The target is an Armadillo repeat-containing domain-containing protein from Pierini.

Target sequence: MFSSLSYLKKHTPENGTDRESYLSVLVDEYLNSNSVDAKCQVLANLANFAYDPINYVFIRDVGVYDIFLYVIKNEANSQLLHFAAAGICNLCSDPLNVDYLMKHDGVKPLENLLTSTHSETVADVITTFIQIYNNTSISNDSQRPRKSHEQDAVKQVSLHCSQ

Starting minibinder: MSELSEMSEEDRKDLLKSLIRPALAELLEQQRAKGKNVKADEVLEEFREQEGENFPEEIQEVMREILEELE

The predicted pose of the binder on its target:
């Protein structure tokens, strides 16, 4: 979940530099932790940042997505798996993040999570599969009935992704 | 798998259905193990609340069919 609006404004510079630096600090904290409990706390925090689309470019650039992918591919701890799946679920509302998932072979590890005894993890995987379908479907029409100016870049990407 | 964007819409829908069916079966089994008698409409409503406009009607129909078969 998001931090409060006040927190985000305090940690979000006009050009996004503090946000990227903050996420980089969390990545380093995750990688340097020797405790599963500490890793879980950091990963839950990272998954919460994945809820807000303003963070997506930084999440791809500073290695957060790669941590989620590593976790679903290599970890057995159910809490780590839950938070990584939640992070990926949050990211996959964006076609670029679906493309990232596909290019890094993330679908099969998500399928393996369908046997999780944690129902929220199973639900997140189902949601991610719905999002994959949504974001790989061909859409020749206006995505939403709004100004084409704001949607031209997104629409152009969607049209090319339907290649 | 990595070629989803190159598949036809029907092939992608069929692939999605094959992935979702075992997931829905597991979800229902976990709920029943907790003593919950969850109906197809209740499951769909939960996903609608989470997804909003990102939950296409055609996928809702597919999920409903699966859920009703699993009841």
């Amino acid at each position: 979940m998001f931090s409060s609006l006040s927190y985000l404004k305090k940690h979000t510079p006009e050009n996004g530099t503090d946000r990227e630096s903050y996420l980089s600090v969390l990545v380093d904290e995750y990688l340097n932790s020797n405790s599963v409990d500490a890793k879980c706390q950091v990963l839950a925090n990272l998954a919460n940042f994945a809820y807000d689309p303003i963070n997506y470019v930084f999440i791809r650039d500073v290695g957060v997505y790669d941590i989620f992918l590593y976790v679903i591919k290599n970890e057995a701890n159910s809490q780590l798996l839950h938070f990584a799946a939640a992070g990926i679920c949050n990211l996959c509302s964006d076609p670029l993040n679906v493309d990232y998932l596909m290019k890094h072979d993330g679908v099969k590890p998500l399928e393996n999570l369908l046997t999780s005894t944690h129902s929220e993890t199973v639900a997140d995987v189902i949601t991610t599969f719905i999002q994959i379908y949504n974001n790989t479907s061909i859409s020749n029409d206006s995505q939403r009935p709004r100004k084409s100016h704001e949607q031209d870049a997104v629409k152009q990407v969607s049209l090319h992704c339907s290649q | 798998m990595s070629e989803l964007s190159e598949m036809s819409e029907e092939d992608r829908k069929d692939l999605l259905k094959s992935l979702i069916r075992p997931a829905l079966a597991e979800l229902l089994e976990q709920q029943r193990a907790k003593g919950k008698n969850v109906k197809a409409d209740e499951v769909l409503e939960e996903f609608r609340e989470q997804e909003g406009e990102n939950f296409p009607e055609e996928i809702q129909e597919v999920m409903r069919e699966i859920l009703e078969e699993l009841e």

All structures and binding changes described here are computed predictions, not measurements.

## Candidate 1

Is L27I + F47I likely to harm binding? Yes, it is predicted to be harmful. In the starting design, L27 on helix 1 and F47 on helix 2 meet at the target's I126, with L27 also touching V122 and F47 touching A123. Isoleucine branches close to the backbone and may fit this nonpolar patch poorly, but the candidate cannot be placed reliably enough to tell.

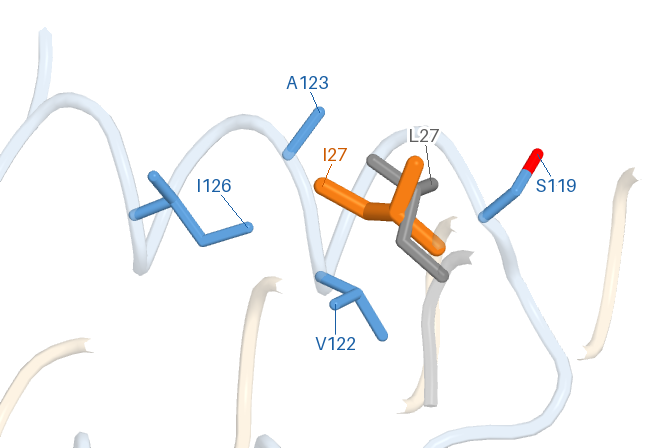
L27I overlaid on the earlier pose near target V122 and I126, with the old side chain gray, the new one orange and target residues blue. Each close-up shows one of several predicted models, with close polar atoms joined by dashes; the text goes by what most predictions agree on, which may be fewer bonds.

## Candidate 2

Which way does predicted affinity move with I20L + A23L + F47Y? Downward. In the starting design, I20 rests against the target's F129, and the small A23 against L114 and I126. A leucine at 23 could crowd that spot, and tyrosine adds a hydroxyl to the nonpolar contact at 47. With no dependable model of the complex, both explanations are guesses.

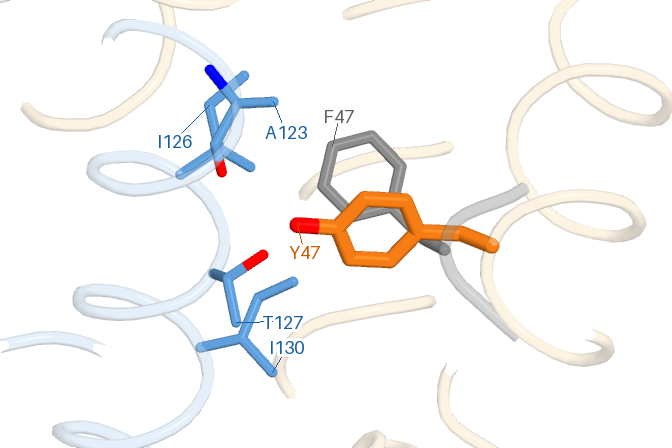
F47Y overlaid on the earlier pose, with target A123, I126, T127 and I130.

## Candidate 3

Does F47N + F55Y make the association less stable? Yes, it is predicted to become less stable. The binder's F47 covers the target's A123 and I126, while F55, in the loop after helix 2, lies against I130. Both substitutions bring polar groups to a greasy surface, which may be costly, although the candidate's position on the target is uncertain.

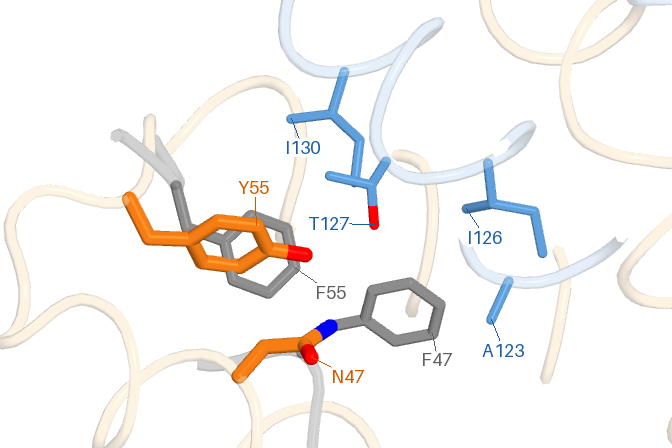
F47N + F55Y overlaid on the earlier pose, with target A123, I126 and I130.

## Candidate 4

Does I20M + A23N + K34M bind better or worse than the best design so far? Worse, by prediction, and no trustworthy binding arrangement emerges. All three positions lie on helix 1, where the original K34 has no lasting contact. Methionine is more flexible than the isoleucine facing target F129, and asparagine is an unlikely partner for target L114 and I126, but their effects cannot be separated.

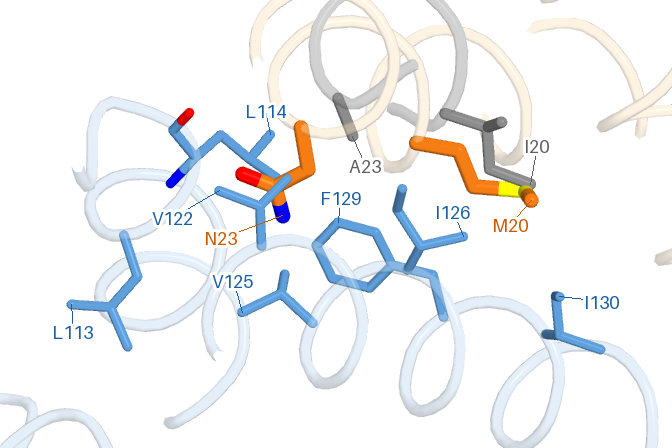
A23N + I20M overlaid on the earlier pose, with target L114, I126 and F129.

## Candidate 5

Is P56E + E58P harmful or helpful to the complex? It is predicted to be harmful. The binder's loop residue P56 touches the target's N134, and E58 on helix 3 hydrogen-bonds to Y133. A proline side chain cannot make that bond, and moving the proline may reshape the entry to the helix. The modelled complex is too uncertain to confirm this.

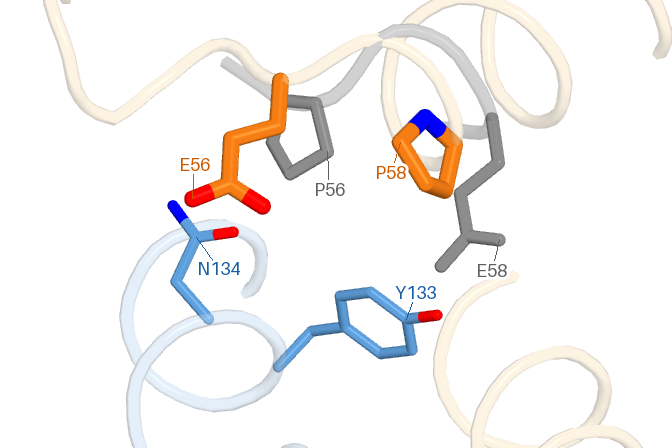
E58P + P56E overlaid on the earlier pose, with target Y133 and N134.

## Candidate 6

Is Q30R + K34I likely to hurt binding? Yes, it probably does. Late in helix 1, Q30 hydrogen-bonds to the target backbone at S116 and S119, while K34 has no regular partner. The longer arginine may not reproduce those bonds, though the candidate finds no reliable placement. The starting design remains the best design so far.

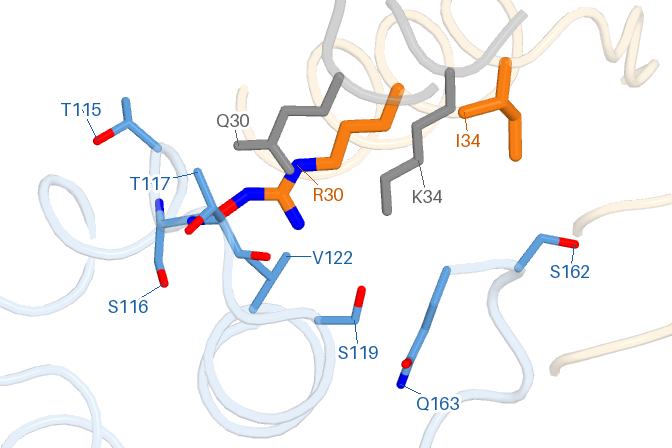
Q30R + K34I, with target S116, T117 and S119.

## Candidate 7

Where does the expected affinity go with E9R + L15R? Upward. On helix 1, E9 only grazes the target's Y133, and L15 has no stable contact. Now R9 forms a salt bridge with target D141, while R15 forms one with E111 and leans on Y133. The binder shifts, bringing its R12 against Y133 and its I20 against I126. Matching the target's acidic residues plausibly helps, and both substitutions are carried forward.

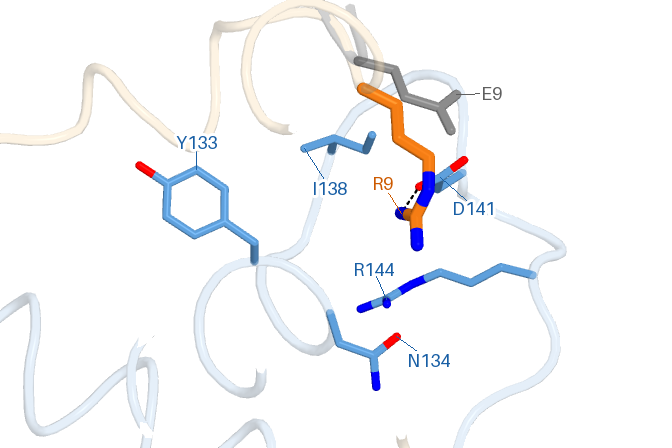
E9R, with the old binder overlaid on the new pose near target Y133 and D141.

## Candidate 8

Does S8R + E46Q destabilize the association? No, predicted stability is about the same. Neither position 8, just before helix 1, nor position 46, on helix 2, holds a contact before or after. The binder moves and its R9 loses the salt bridge to target D141. Extra positive charge without a partner seems to offer little, and neither substitution is kept.

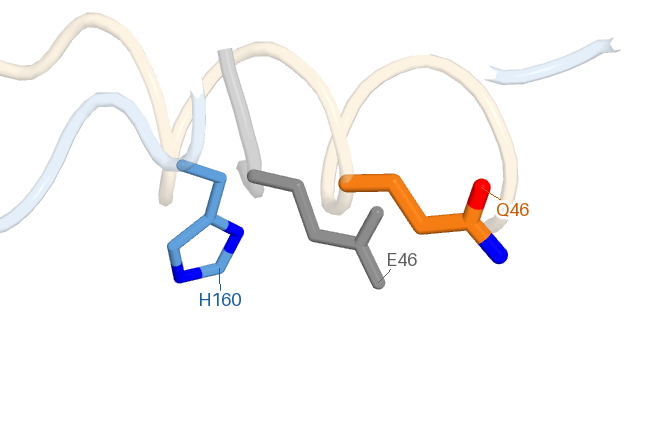
E46Q, with target H160.

## Candidate 9

Does R12A leave the binder binding better or worse? Better, the prediction says. On helix 1, R12 touches the target's Y133 and I138, whereas alanine keeps only Y133. Elsewhere, binder I20 gains contact with target F129, Q50 hydrogen-bonds to D124, and N54 makes a backbone hydrogen bond with Q131. Binder R9 loses its bridge to D141, and A23 its contact with I126. A small side chain may let the helix settle more comfortably, and R12A is carried forward.

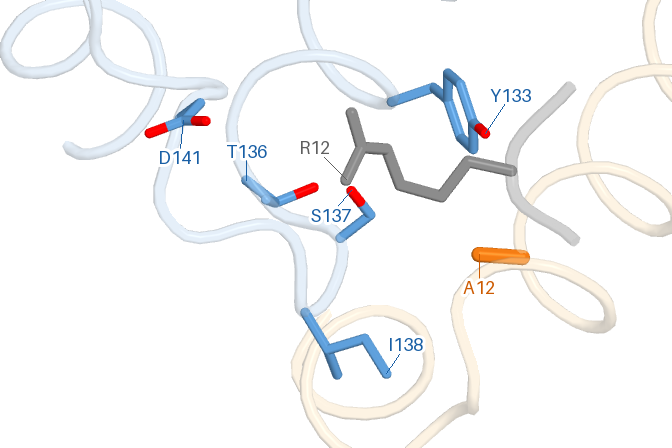
R12A, with target Y133, T136 and I138.

## Candidate 10

Does S5R + Q50K + P56N harm or help the complex? It is predicted to help. In the opening loop, S5 just brushes the target's T136, while R5 rests on it and forms a salt bridge with D99. On helix 2, K50 trades glutamine's hydrogen bonds to target E120 and D124 for a salt bridge with D124, and lies along E120 and A123. Position 56 has no persistent contact either way. The new charge pairs may outweigh the contacts that binder L27 and F47 lose with V122 and I126, and all three substitutions are kept.

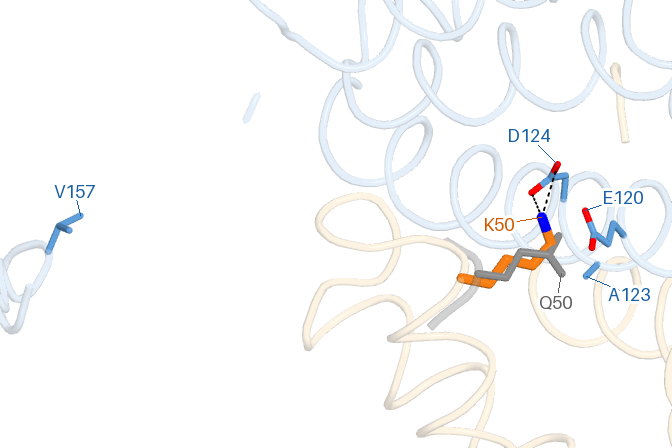
Q50K, with target E120, A123 and D124.

## Candidate 11

Is L16Y + L19Y + K50R likely to be harmful to binding? Yes, the predicted harm is large. On helix 1, Y16 loses leucine's contact with the target's I130, and Y19 gives up L114 while gaining a hydrogen bond to E111. R50 bridges to both E120 and D124, so its charge still looks suitable. The binder shifts, perhaps because the tyrosines are too bulky around target F129, though no substitution is tested alone.

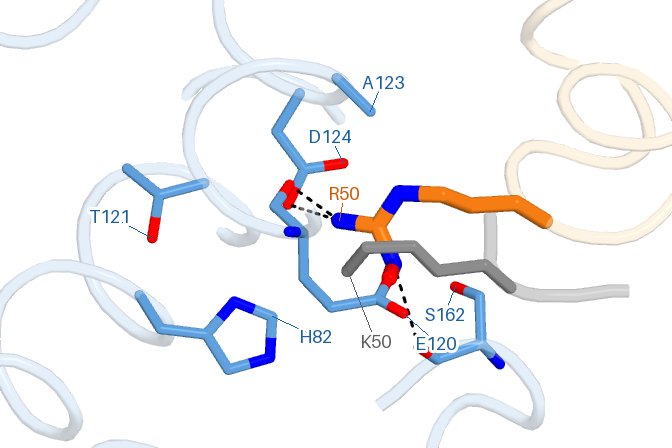
K50R, with target E120, A123 and D124.

## Candidate 12

Which direction does predicted affinity take with A12V + L24I + K50E? Sharply downward. V12 loses alanine's contact with the target's Y133, while I24 on helix 1 still touches I126 as leucine does. E50 gives up the salt bridge to target D124 and puts a negative charge beside E120. Repulsion is a plausible contributor, but the binder also shifts and valine may fit poorly at 12.

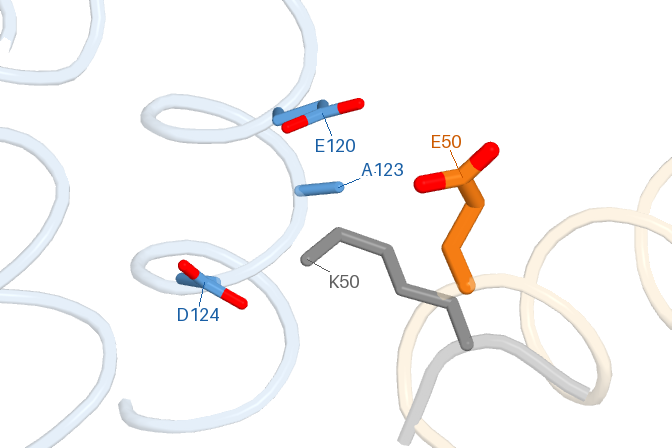
K50E, with target E120, A123 and D124.

## Candidate 13

Does R5S + I20L + L27F make the association less stable? Yes, much less stable in the prediction. S5 loses arginine's hold on the target's D99 and T136. Where I20 spans target I126, F129 and I130, leucine reaches only F129. F27 exchanges contact with S119 for A123 and I126 as the binder shifts. The lost salt bridge and thinner central packing could both matter.

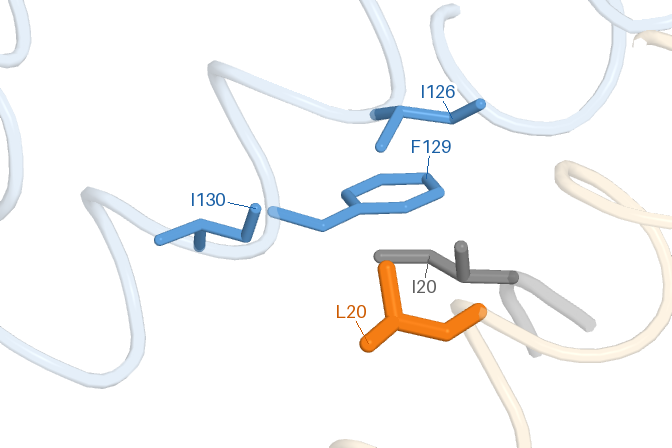
I20L, with target I126, F129 and I130.

## Candidate 14

Does S2V + L27Q bind better or worse than the best design so far? It is expected to bind worse. Near the binder's N-terminus, S2 skims the target's M102 and V107, while valine holds no contact. Q27 hydrogen-bonds to the backbone of target S119, which leucine simply touches, and reaches V122. That gain may not repay the loss of binder K50's salt bridge to D124 and M1's backbone hydrogen bond with E111.

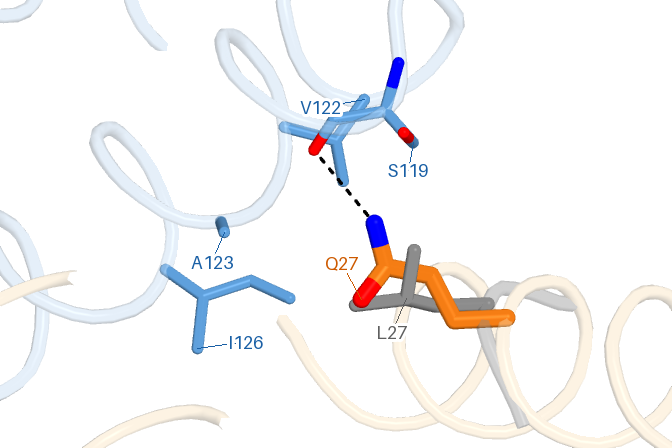
L27Q, with target S119 and V122.

## Candidate 15

Is E51Q + V62I harmful or helpful to the complex? Harmful, according to the prediction. On helix 2, E51 hydrogen-bonds to the target's T127 but sits near the like charge of D124. Glutamine removes the repulsion and touches T127 and I130, yet loses the bond. On helix 3, I62 keeps valine's contact with target Y133 but not I130, and binder I59 leaves Q131 and N134. These losses may outweigh the relief from repulsion.

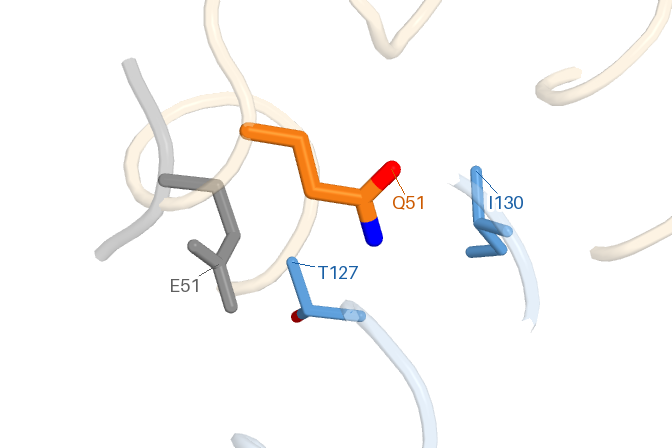
E51Q, with the old binder overlaid on the new pose near target T127 and I130.

## Candidate 16

Is A12R + E51Q + E53D likely to hurt binding? Yes, a large loss is predicted. R12 again reaches the target's I138 as well as Y133, reversing a substitution that helps on its own. Q51 again lacks the hydrogen bond to target T127. In the following loop, the shorter D53 loses glutamate's contacts with the target's Y51, including a backbone hydrogen bond. The binder shifts, and any of the three could contribute.

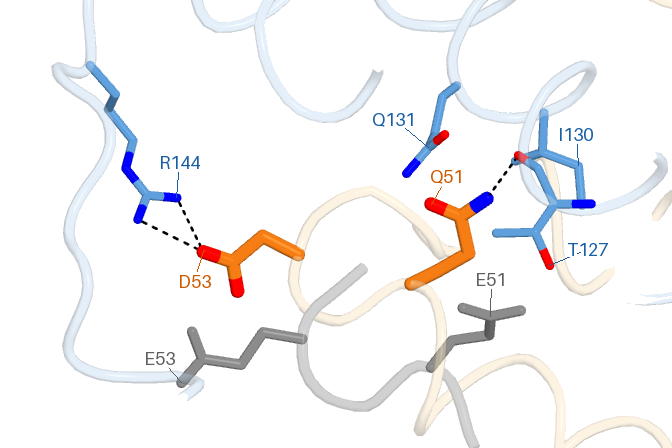
E51Q + E53D, with the old binder overlaid on the new pose near target T127, I130 and Q131.

## Candidate 17

Which way does the modelled affinity move with L24Y? Steeply downward. Tyrosine touches the target's I126 just as leucine does, but the binder is displaced. Its L16 loses target I130, F47 moves from A123 to I130, and K50 leaves E120. New hydrogen bonds from binder N54 and N56 to N134 apparently do not compensate, suggesting that position 24 has little room for a ring.

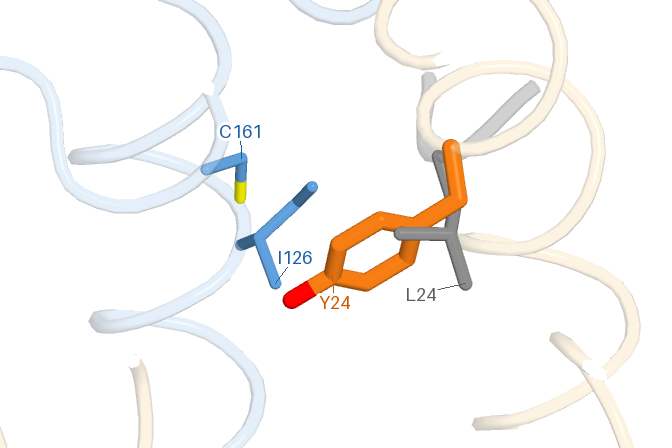
L24Y, with the old binder overlaid on the new pose near target I126.

## Candidate 18

Does F47M make the association less stable? Yes, the predicted drop in stability is large. F47 rests on the target's A123, whereas methionine finds no lasting contact. The binder shifts, and its nearby K50 loses target E120, A123 and the salt bridge to D124. The rigid ring may hold helix 2 in position in a way that a flexible side chain cannot.

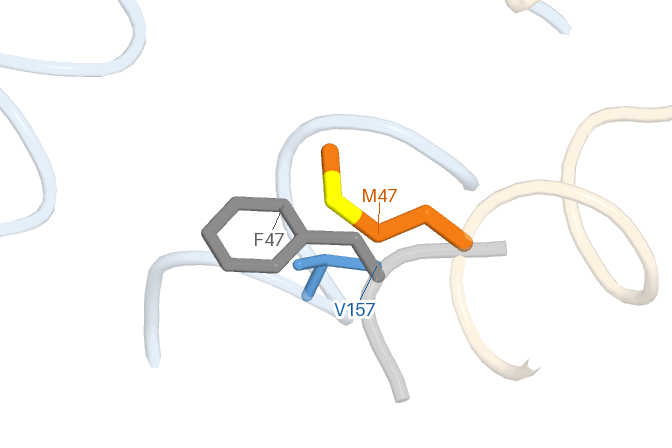
F47M, with target V157.

## Candidate 19

Does L27Y + E51H leave the binder binding better or worse? Better, by prediction. Y27 keeps leucine's contact with the target's S119 and adds A123. H51 removes the negative charge beside target D124 and, unlike glutamine, preserves the hydrogen bond to T127. Binder I20 loses contact with I126, and K50 no longer lies along E120. Both substitutions offer plausible gains, and they are carried forward together.

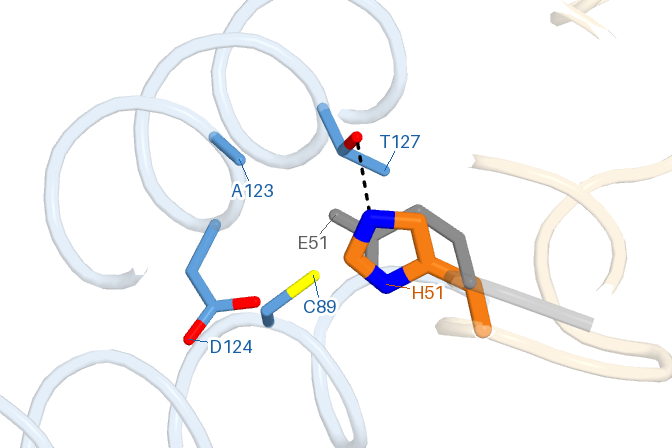
E51H, with target A123, D124 and T127.

## The final design

Candidate 19 is the best design overall, with a confidently modelled interface and far better predicted binding than the start. It carries S5R + E9R + R12A + L15R + L27Y + Q50K + E51H + P56N.

Final sequence: MSELREMSREDAKDRLKSLIRPALAEYLEQQRAKGKNVKADEVLEEFREKHGENFNEEIQEVMREILEELE

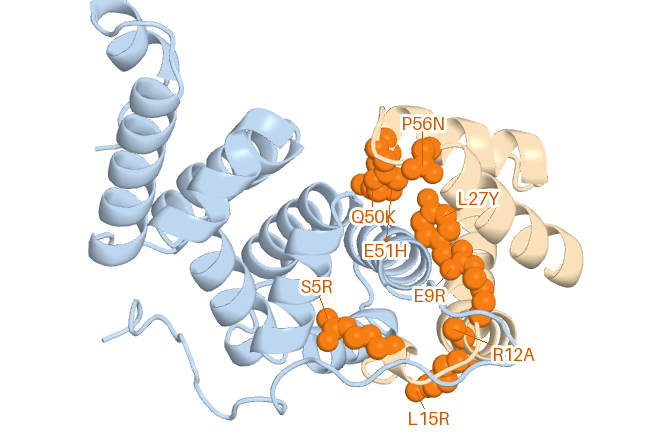
The final complex, with the target pale blue, the binder pale orange and side chains that differ from the start as orange spheres.

What does this target want from a binder? The predictions favor a nonpolar core, with binder L16, L19, I20, A23, L24, I59, V62 and M63 covering target L114, I126, F129, I130 and Y133. They also favor a small residue at binder position 12 beside Y133, and phenylalanine at 47 against A123.

Around that core, they favor positive side chains facing acidic ones: binder R5 with target D99, and K50 with E120 and D124. Arginines at 9 and 15 help as a pair, although their salt bridges do not persist in the final model. Tyrosine at 27, near target S119 and A123, and histidine at 51, bonded to T127, are likewise supported only together.

The clearest changes to avoid are tyrosine at 24 and methionine at 47, each strongly unfavorable on its own. Candidates with several substitutions also argue, less directly, against tyrosines at 16 and 19, replacing I20, larger residues at 12 or 23, a negative charge at 50, and losing the hydrogen bond from position 51.